# Fitting an antibody to nitrogen regulatory protein P-II

The binder covers a mostly helical surface of the bacterial nitrogen regulatory protein P-II, where tyrosines and aliphatic side chains lie among lysines and acidic residues.

Target sequence: MKSVFIVFNQAHTEKVEYMLDYMEIKGFTQWIGVYGRGSQTGVPHMGTHTWPEQNNAILTMVENEKVNKLLENIQKIDAVNKDVGIRAFVWNIEQTV

Starting antibody Fv: VH: QVQLQESGPGLVKPSETLSLTCTVSGFSISKSFWHWVRQAPGKGLEWLGVIPPVIGPDYNTPFTSRLTISVDTSKNQFSLKLSSVTAADTAVYYCARAKQSYLLHWGQGTLVTVSS VL: EIVLTQSPDFQSVTPKEKVTITCRASQSVSSDLHWYQQKPDQSPKLLIKHASTLVSGIPSRFSGSGSGTDFTLTINSLEAEDAATYYCQQSYKDPYTFGQGTKLEIK

Predicted structure:
């Protein structure tokens, strides 16, 4: 099992949830409306009058066999709209309860 | 009520492109997972691929060089093109709507024969 | 790819009897295994999703069990209309694969 952390512009929410459902990745925790400063060239996502868009984040545990496909699908989502970001990070799980 | 209907030529010559369209009614094509599955006469079911409209298609490995699955949201249709066909591609072709990863709604199927 | 092997390939059965069909996966598919019924000249019809969940509108005489590599479809009191070919399908890993099918006929 691997831990996968996905941070994405809220405009991607439906796509990300759809992808997880499609891949049978059933359990996750989602933070809605987080602030962040994404890329070196990106506009800050602060939820303000000037920058109205915000990020969400999802943490999930994924079987090793599904990790590469998940990252591939995330790259496909990212390629659809270069103006809004999505990033994913993968860690090994040392212990869990 | 969700309904799927396959359409296209029933006869295709060897080396040409098999082209099928699935027309969806009772459901928006942009909001589901759409699959193609085929069944050679007297044989079992073979998964060809899926198109989630926003993410783009995934294909069964043997078909990646020959198969194209695409969506036309304005017509509420999705389609299959299989290039360089041979007699081995003779089959009944089904379109299907998935929920998650199981195939819940199926078209009635259309036989495509590859013959000179 | 994940191979699904069904047993038996064919079975002739008497109405009202209990029928058991097995599906064995070449590696674990967790509970991402589904069962379909296909009558002659018809499209497949989903019966059981996620190994054991009965689909709405399917008669309660159908049930499914198993996880990992070994799965079973059971028809507790066979009806004449249940004569068909039955397929298991895994969706755990691409490509999706189907078992070779089990044909049930009525004696």
């Amino acid at each position: 099992m691997k831990s996968v952390f996905i941070v994405f512009n809220q405009a991607h929410t439906e796509k990300v949830e759809y992808m997880l459902d499609y891949m049978e990745i059933k359990g996750f925790t989602q933070w809605i409306g987080v602030y962040g400063r994404g890329s070196q060239t990106g506009v800050p996502h602060m939820g303000t009058h000037t920058w109205p868009e915000q990020n969400n984040a999802i943490l999930t545990m994924v079987e090793n066999e599904k990790v590469n496909k998940l990252l591939e699908n995330i790259q496909k989502i990212d390629a659809v709209n270069k103006d809004v970001g999505i990033r994913a990070f993968v860690w090994n799980i040392e212990q869990t309860v | 009520q969700v309904q799927l209907q396959e359409s296209g030529p029933g006869l295709v010559k060897p080396s040409e492109t098999l082209s099928l369209t699935c027309t969806v009614s009772g459901f928006s094509i942009s909001k589901s997972f759409w699959h193609w599955v085929r069944q050679a006469p007297g044989k079992g079911l073979e998964w060809l691929g899926v198109i989630p409209p926003v993410i783009g298609p995934d294909y069964n490995t043997p078909f990646t060089s020959r198969l194209t699955i695409s969506v036309d949201t304005s017509k509420n249709q999705f389609s299959l093109k299989l290039s360089s066909v041979t007699a081995a591609d003779t089959a009944v072709y089904y379109c299907a709507r998935a929920k998650q990863s199981y195939l819940l709604h199926w078209g009635q199927g259309t036989l495509v024969t590859v013959s000179s | 790819e994940i191979v699904l092997t069904q047993s038996p390939d064919f079975q002739s059965v008497t109405p009202k009897e209990k029928v058991t069909i097995t599906c064995r996966a070449s590696q674990s598919v967790s509970s991402d295994l589904h069962w379909y019924q296909q009558k002659p000249d018809q499209s497949p019809k989903l019966l059981i999703k996620h190994a054991s969940t009965l689909v709405s509108g399917i008669p309660s005489r159908f049930s499914g069990s198993g996880s990992g590599t070994d799965f079973t479809l059971t028809i507790n009191s066979l009806e004449a209309e249940d004569a068909a070919t039955y397929y298991c399908q895994q969706s755990y890993k691409d490509p999706y694969t189907f078992g070779q099918g089990t044909k049930l006929e009525i004696k």

Numbering is sequential along each chain, and binder residues are marked heavy-chain or light-chain. Each variant makes one swap in the incumbent, the best design so far, and is compared with it. All structures and outcomes here are a structural model's predictions, unverified by measurement.

## CDR-L3 and CDR-H3

Light-chain D94, in CDR-L3, forms a salt bridge with target K69. Is D94→E beneficial, detrimental or neutral?

It is predicted to be beneficial, and this variant becomes the incumbent. Glutamate keeps the bridge, while heavy-chain H35 gains contact with target Y22 and light-chain Y92 with target E65. The longer side chain may let the binder settle without giving up the charge pair.

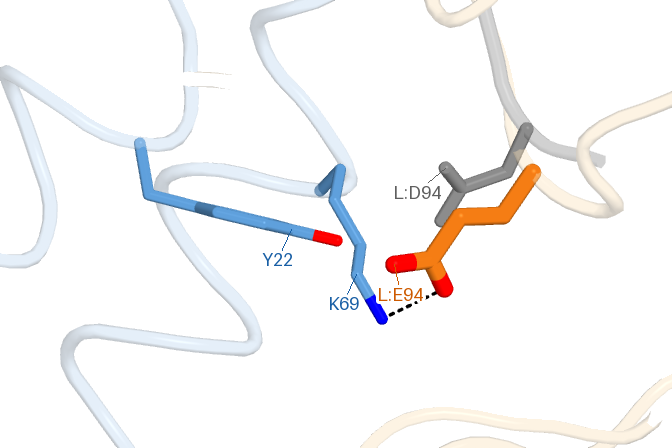
Light-chain D94→E, with the old side chain gray, the new one orange, and target Y22 and K69 blue. Here and below, any dashes link polar atoms that lie close in one sampled model; the text counts only contacts that most of the models share.

Heavy-chain Q100, in CDR-H3, only grazes target D21, Y22, E24 and K26. Before Q100→L goes on an order sheet, does it hurt binding?

Yes, predicted binding suffers, so glutamine stays. The variant cannot be placed reliably on the target, leaving no contacts to explain the loss.

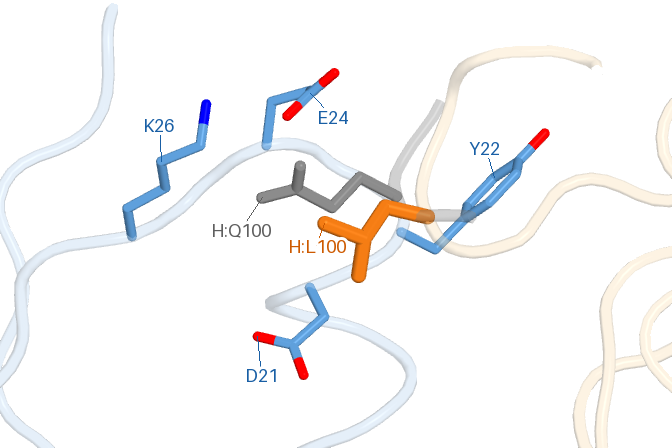
Heavy-chain Q100→L beside target D21, Y22, E24 and K26.

## CDR-H1 and the target's tyrosines

Heavy-chain S30 brushes target Y18. If the budget covers only variants that improve binding, does S30→D qualify?

It doesn't; predicted binding is flat, and the incumbent stays. Aspartate finds no lasting partner, and a new hydrogen bond from heavy-chain Q100 to target D21 brings no evident net gain.

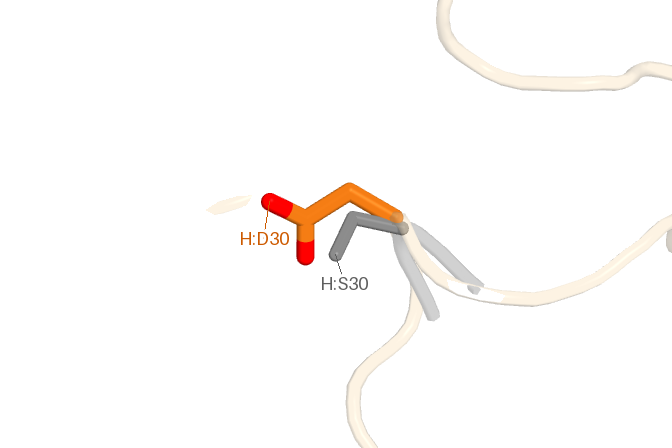
Heavy-chain S30→D, with no target residue near enough to draw.

Heavy-chain K31 makes a salt bridge with target E14 and rests against target Y18. Which word fits K31→R: beneficial, detrimental or neutral?

Neutral, by prediction, so lysine remains. Arginine preserves both contacts and adds a hydrogen bond to target Y18. Either long, positive side chain seems to serve.

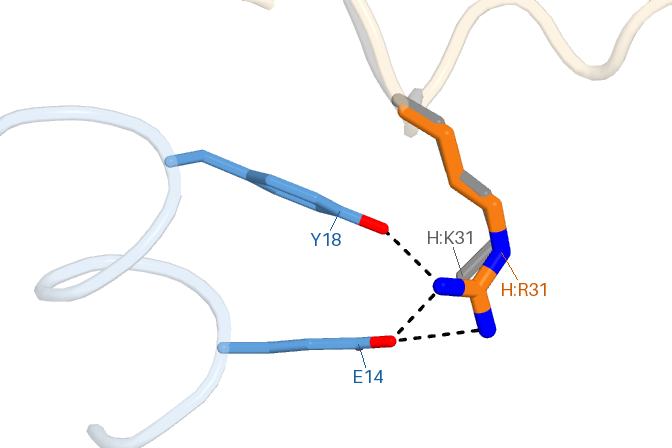
Heavy-chain K31→R with target E14 and Y18.

Heavy-chain F33 lies against target Y18 and Y22. Would ordering F33→L mean giving up some binding?

Yes, modelled binding weakens, and phenylalanine is retained. No dependable bound structure emerges, but leucine plausibly cannot match the broad surface that an aromatic ring offers the tyrosines.

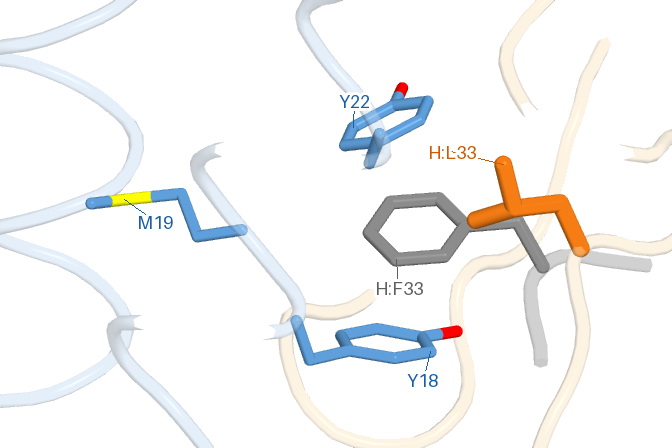
Heavy-chain F33→L near target Y18, M19 and Y22.

## Around CDR-H2 and CDR-L2

Heavy-chain I55, in CDR-H2, nestles among target M19, N73, K76 and I77. Does I55→V earn a place in a budget reserved for improvements?

No; computed binding is about level, and isoleucine stays. Valine reaches only target K76 and I77, suggesting that a smaller nonpolar contact is enough.

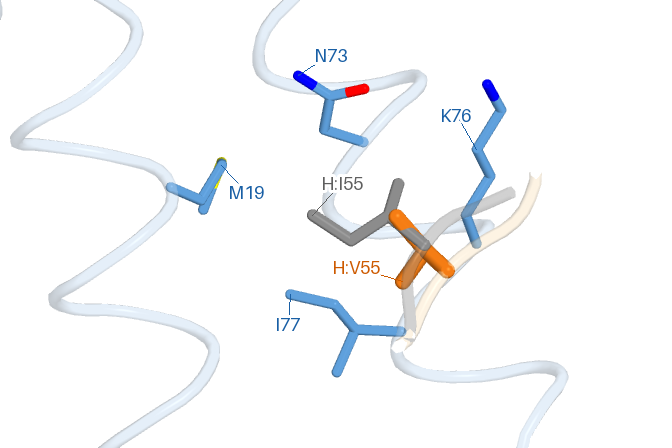
Heavy-chain I55→V among target M19, N73, K76 and I77.

Light-chain H50, in CDR-L2, touches target E24 and hydrogen-bonds to it. Is H50→R helpful, harmful or neutral?

Harmful, in the prediction, and the swap is dropped. Its binding geometry is uncertain. Although arginine complements glutamate in charge, it may be too long for this spot.

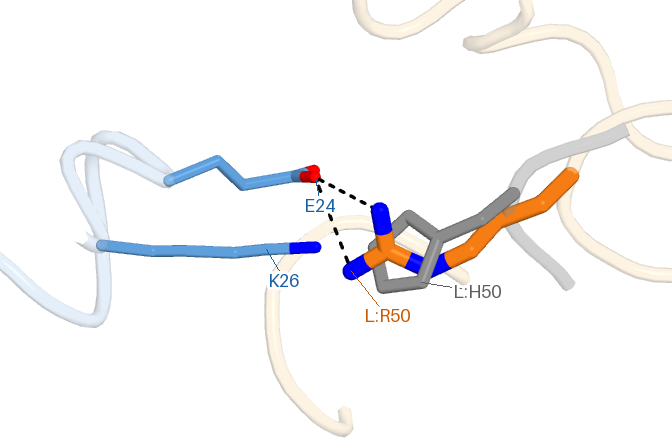
Light-chain H50→R beside target E24 and K26.

Heavy-chain D58, in CDR-H2, forms salt bridges with target K69 and K76, but sits near the like charge of target E72. Before anyone orders D58→I, does it hurt binding?

Yes, binding is expected to suffer, so aspartate stays. The model settles on no trustworthy arrangement. Losing the attraction to the lysines probably costs more than relieving the repulsion saves.

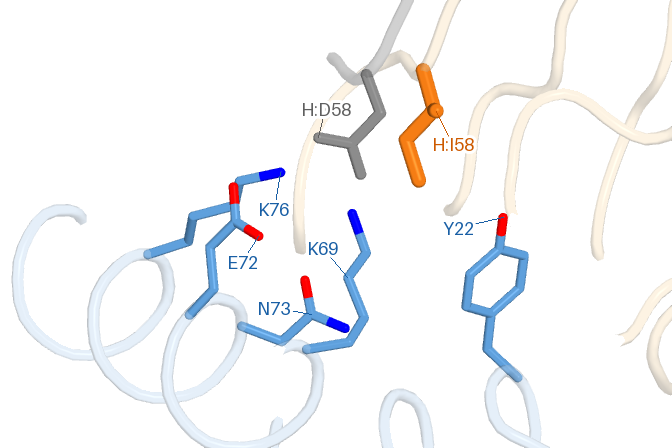
Heavy-chain D58→I with target Y22, K69, E72, N73 and K76.

## The rim of target Y22

Heavy-chain V50, in CDR-H2, presses against target Y22. With funds only for tighter binders, does V50→G qualify?

It doesn't; predicted binding goes down, and valine remains. The complex cannot be modelled with confidence, but removing the side chain could leave a gap beside the ring or loosen the backbone.

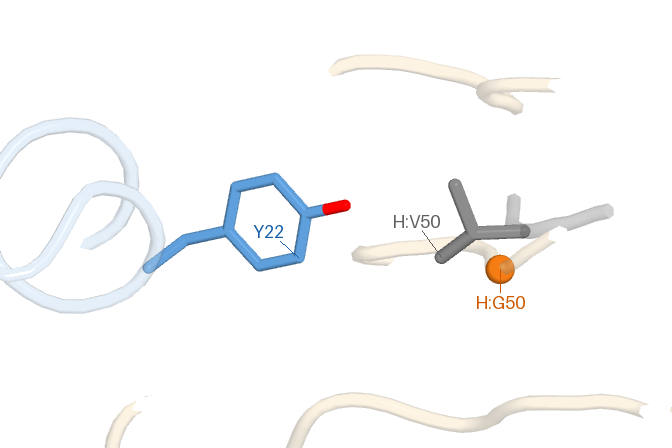
Heavy-chain V50→G next to target Y22.

Heavy-chain H35, in CDR-H1, also touches target Y22. Should H35→L be called beneficial, detrimental or neutral?

The prediction is neutral, and the incumbent stands. Leucine makes no consistent target contact, while heavy-chain Q100 gains packing and a hydrogen bond with target D21. The histidine contact may be dispensable, or those gains may offset its loss.

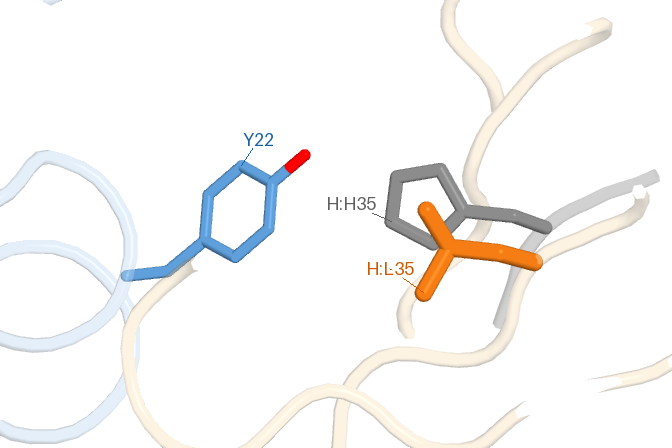
Heavy-chain H35→L next to target Y22.

## The CDR3 loops and their charged neighbours

Light-chain K93, in CDR-L3, has no stable contact with the target. Before K93→L joins the order, does it hurt binding?

No, it is predicted to help greatly, and the variant becomes the incumbent. Leucine lies against target E65 and K66, although heavy-chain I55 loses contact with target M19 and light-chain Y92 with target E65. Charged residues have hydrocarbon stems, and leucine probably uses these while removing a positive charge near target K66.

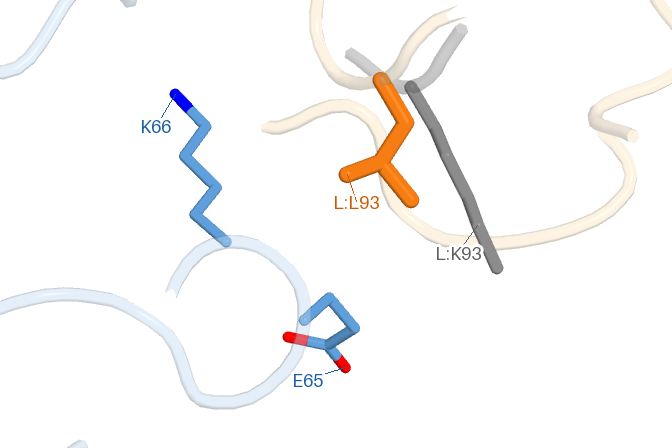
Light-chain K93→L with target E65 and K66.

In this incumbent, heavy-chain Q100 touches target D21 and hydrogen-bonds to it. Does Q100→L in this setting merit money set aside for improvements?

It doesn't; modelled binding falls, and glutamine stays. Leucine still touches target D21 but lacks the hydrogen bond. Also lost are the hydrogen bonds from the heavy-chain S101 backbone to target E24 and from light-chain Y96 to target Y22. Glutamine may help hold this polar network in place.

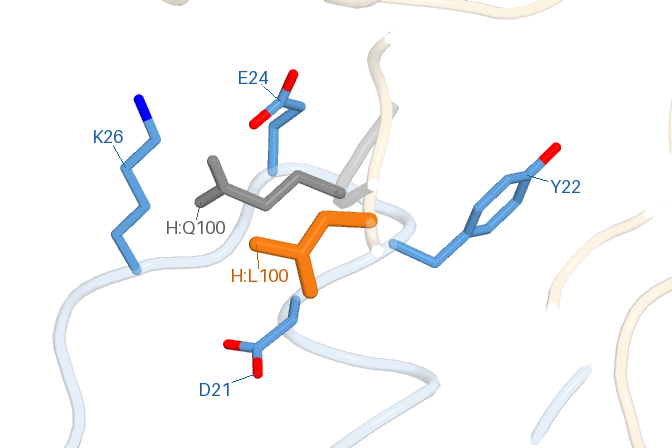
Heavy-chain Q100→L among target D21, Y22, E24 and K26.

## CDR-H2 against the helices

Heavy-chain P52 makes no persistent target contact. Is P52→D beneficial, detrimental or neutral?

Beneficial, as computed, and the swap is carried forward. Aspartate forms a salt bridge with target K15 and a hydrogen bond with target Y18. Nearby, the heavy-chain S32 backbone bonds to target Y18, and heavy-chain V54 and I55 gain contact with target I77 and M19, respectively. Heavy-chain D58 loses both its bridge to target K76 and its closeness to target E72. Giving an idle position polar partners likely explains the gain.

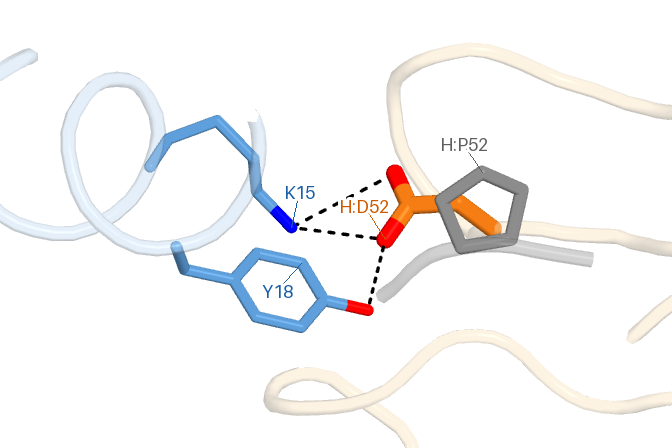
Heavy-chain P52→D with target K15 and Y18.

Heavy-chain I55 now touches target M19, N73, K76 and I77 again. Would putting I55→N on the order sheet cost any binding?

Yes, predicted binding suffers badly, and the swap is discarded. Asparagine touches only target K76. Heavy-chain D52 loses its bonds to target K15 and Y18, and heavy-chain V54 leaves target I77. Bonds regained by heavy-chain D58 and Q100, to target K76 and D21 respectively, do not compensate. Since valine is tolerated in an earlier incumbent, polarity is a likelier cause than size.

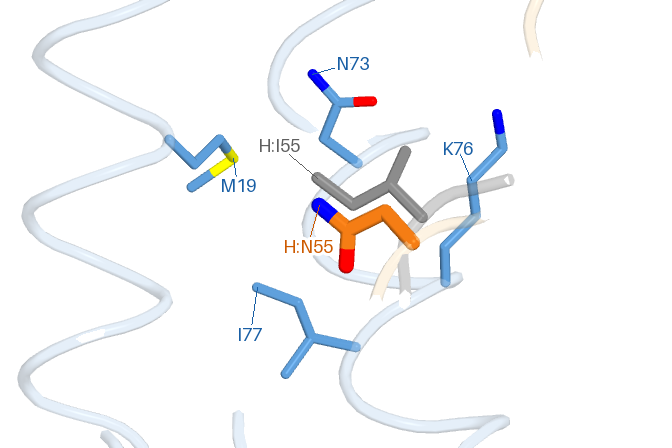
Heavy-chain I55→N among target M19, N73, K76 and I77.

## CDR-H3 at target E24

Heavy-chain S101 sits against target E24, hydrogen-bonding through both backbone and side chain. If only gains in binding are funded, does S101→R qualify?

It doesn't; predicted binding drops sharply, so serine stays. Arginine makes a salt bridge with target E24, bonds to the backbone of target Y22 and M23, and lies against all of them, but approaches the positive target K66. Heavy-chain Q100 gains contact with target E24, and heavy-chain D58 again bridges to target K76 and nears target E72. Meanwhile, heavy-chain H35 and A98 lose target Y22, and heavy-chain V54 loses target I77. The added bulk probably displaces packing worth more than the new bonds.

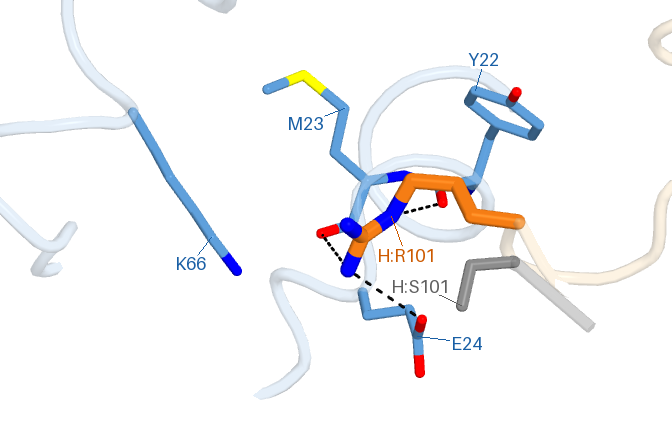
Heavy-chain S101→R with target Y22, M23, E24 and K66.

Heavy-chain S101→F replaces the same serine, a hydrogen-bond partner of target E24. Is it beneficial, detrimental or neutral?

Strongly detrimental, by prediction, and the incumbent holds. No reliable placement is found. Phenylalanine lacks the hydroxyl and, like arginine, may be too large.

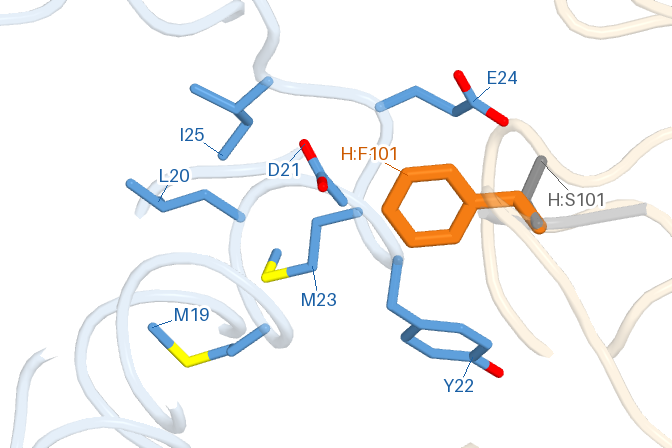
Heavy-chain S101→F laid onto the earlier design's pose, with target residues M19 through I25.

## What this surface wants

The best design carries light-chain D94→E, light-chain K93→L and heavy-chain P52→D, and is predicted to bind far better than the start.

Its sequence: VH: QVQLQESGPGLVKPSETLSLTCTVSGFSISKSFWHWVRQAPGKGLEWLGVIDPVIGPDYNTPFTSRLTISVDTSKNQFSLKLSSVTAADTAVYYCARAKQSYLLHWGQGTLVTVSS VL: EIVLTQSPDFQSVTPKEKVTITCRASQSVSSDLHWYQQKPDQSPKLLIKHASTLVSGIPSRFSGSGSGTDFTLTINSLEAEDAATYYCQQSYLEPYTFGQGTKLEIK

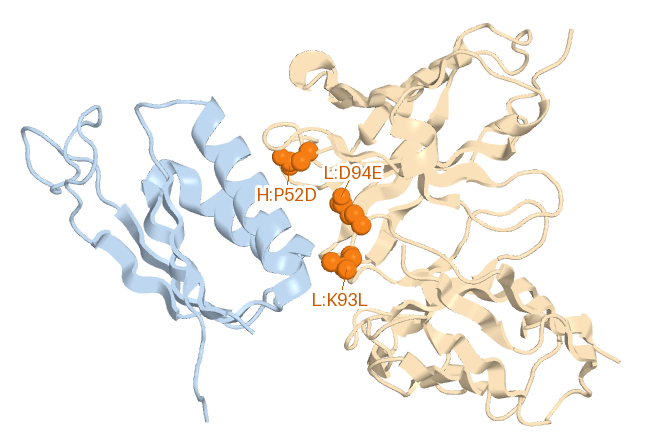
The whole final complex, with the target pale blue, the binder pale orange and side chains that differ from the start as orange spheres.

The predictions favor nonpolar packing ringed by well-placed polar groups. Target Y18 and Y22 suit an aromatic ring at heavy-chain 33, supported by valine at heavy-chain 50. The patch around target I77 suits isoleucine or valine at heavy-chain 55, and target E65 suits leucine at light-chain 93.

Around these, the predictions favor acids facing lysines: aspartate at heavy-chain 52 for target K15, and aspartate at heavy-chain 58 with glutamate at light-chain 94 for target K69. Target D21 and E24 are best served by heavy-chain Q100, the small heavy-chain S101 and light-chain H50. Heavy-chain 30, 31 and 35 tolerate the swaps tried.

The changes to avoid are trimming heavy-chain F33 or V50, making heavy-chain 55 polar, making heavy-chain 58 or 100 nonpolar, and crowding target E24 with large side chains, even ones of complementary charge.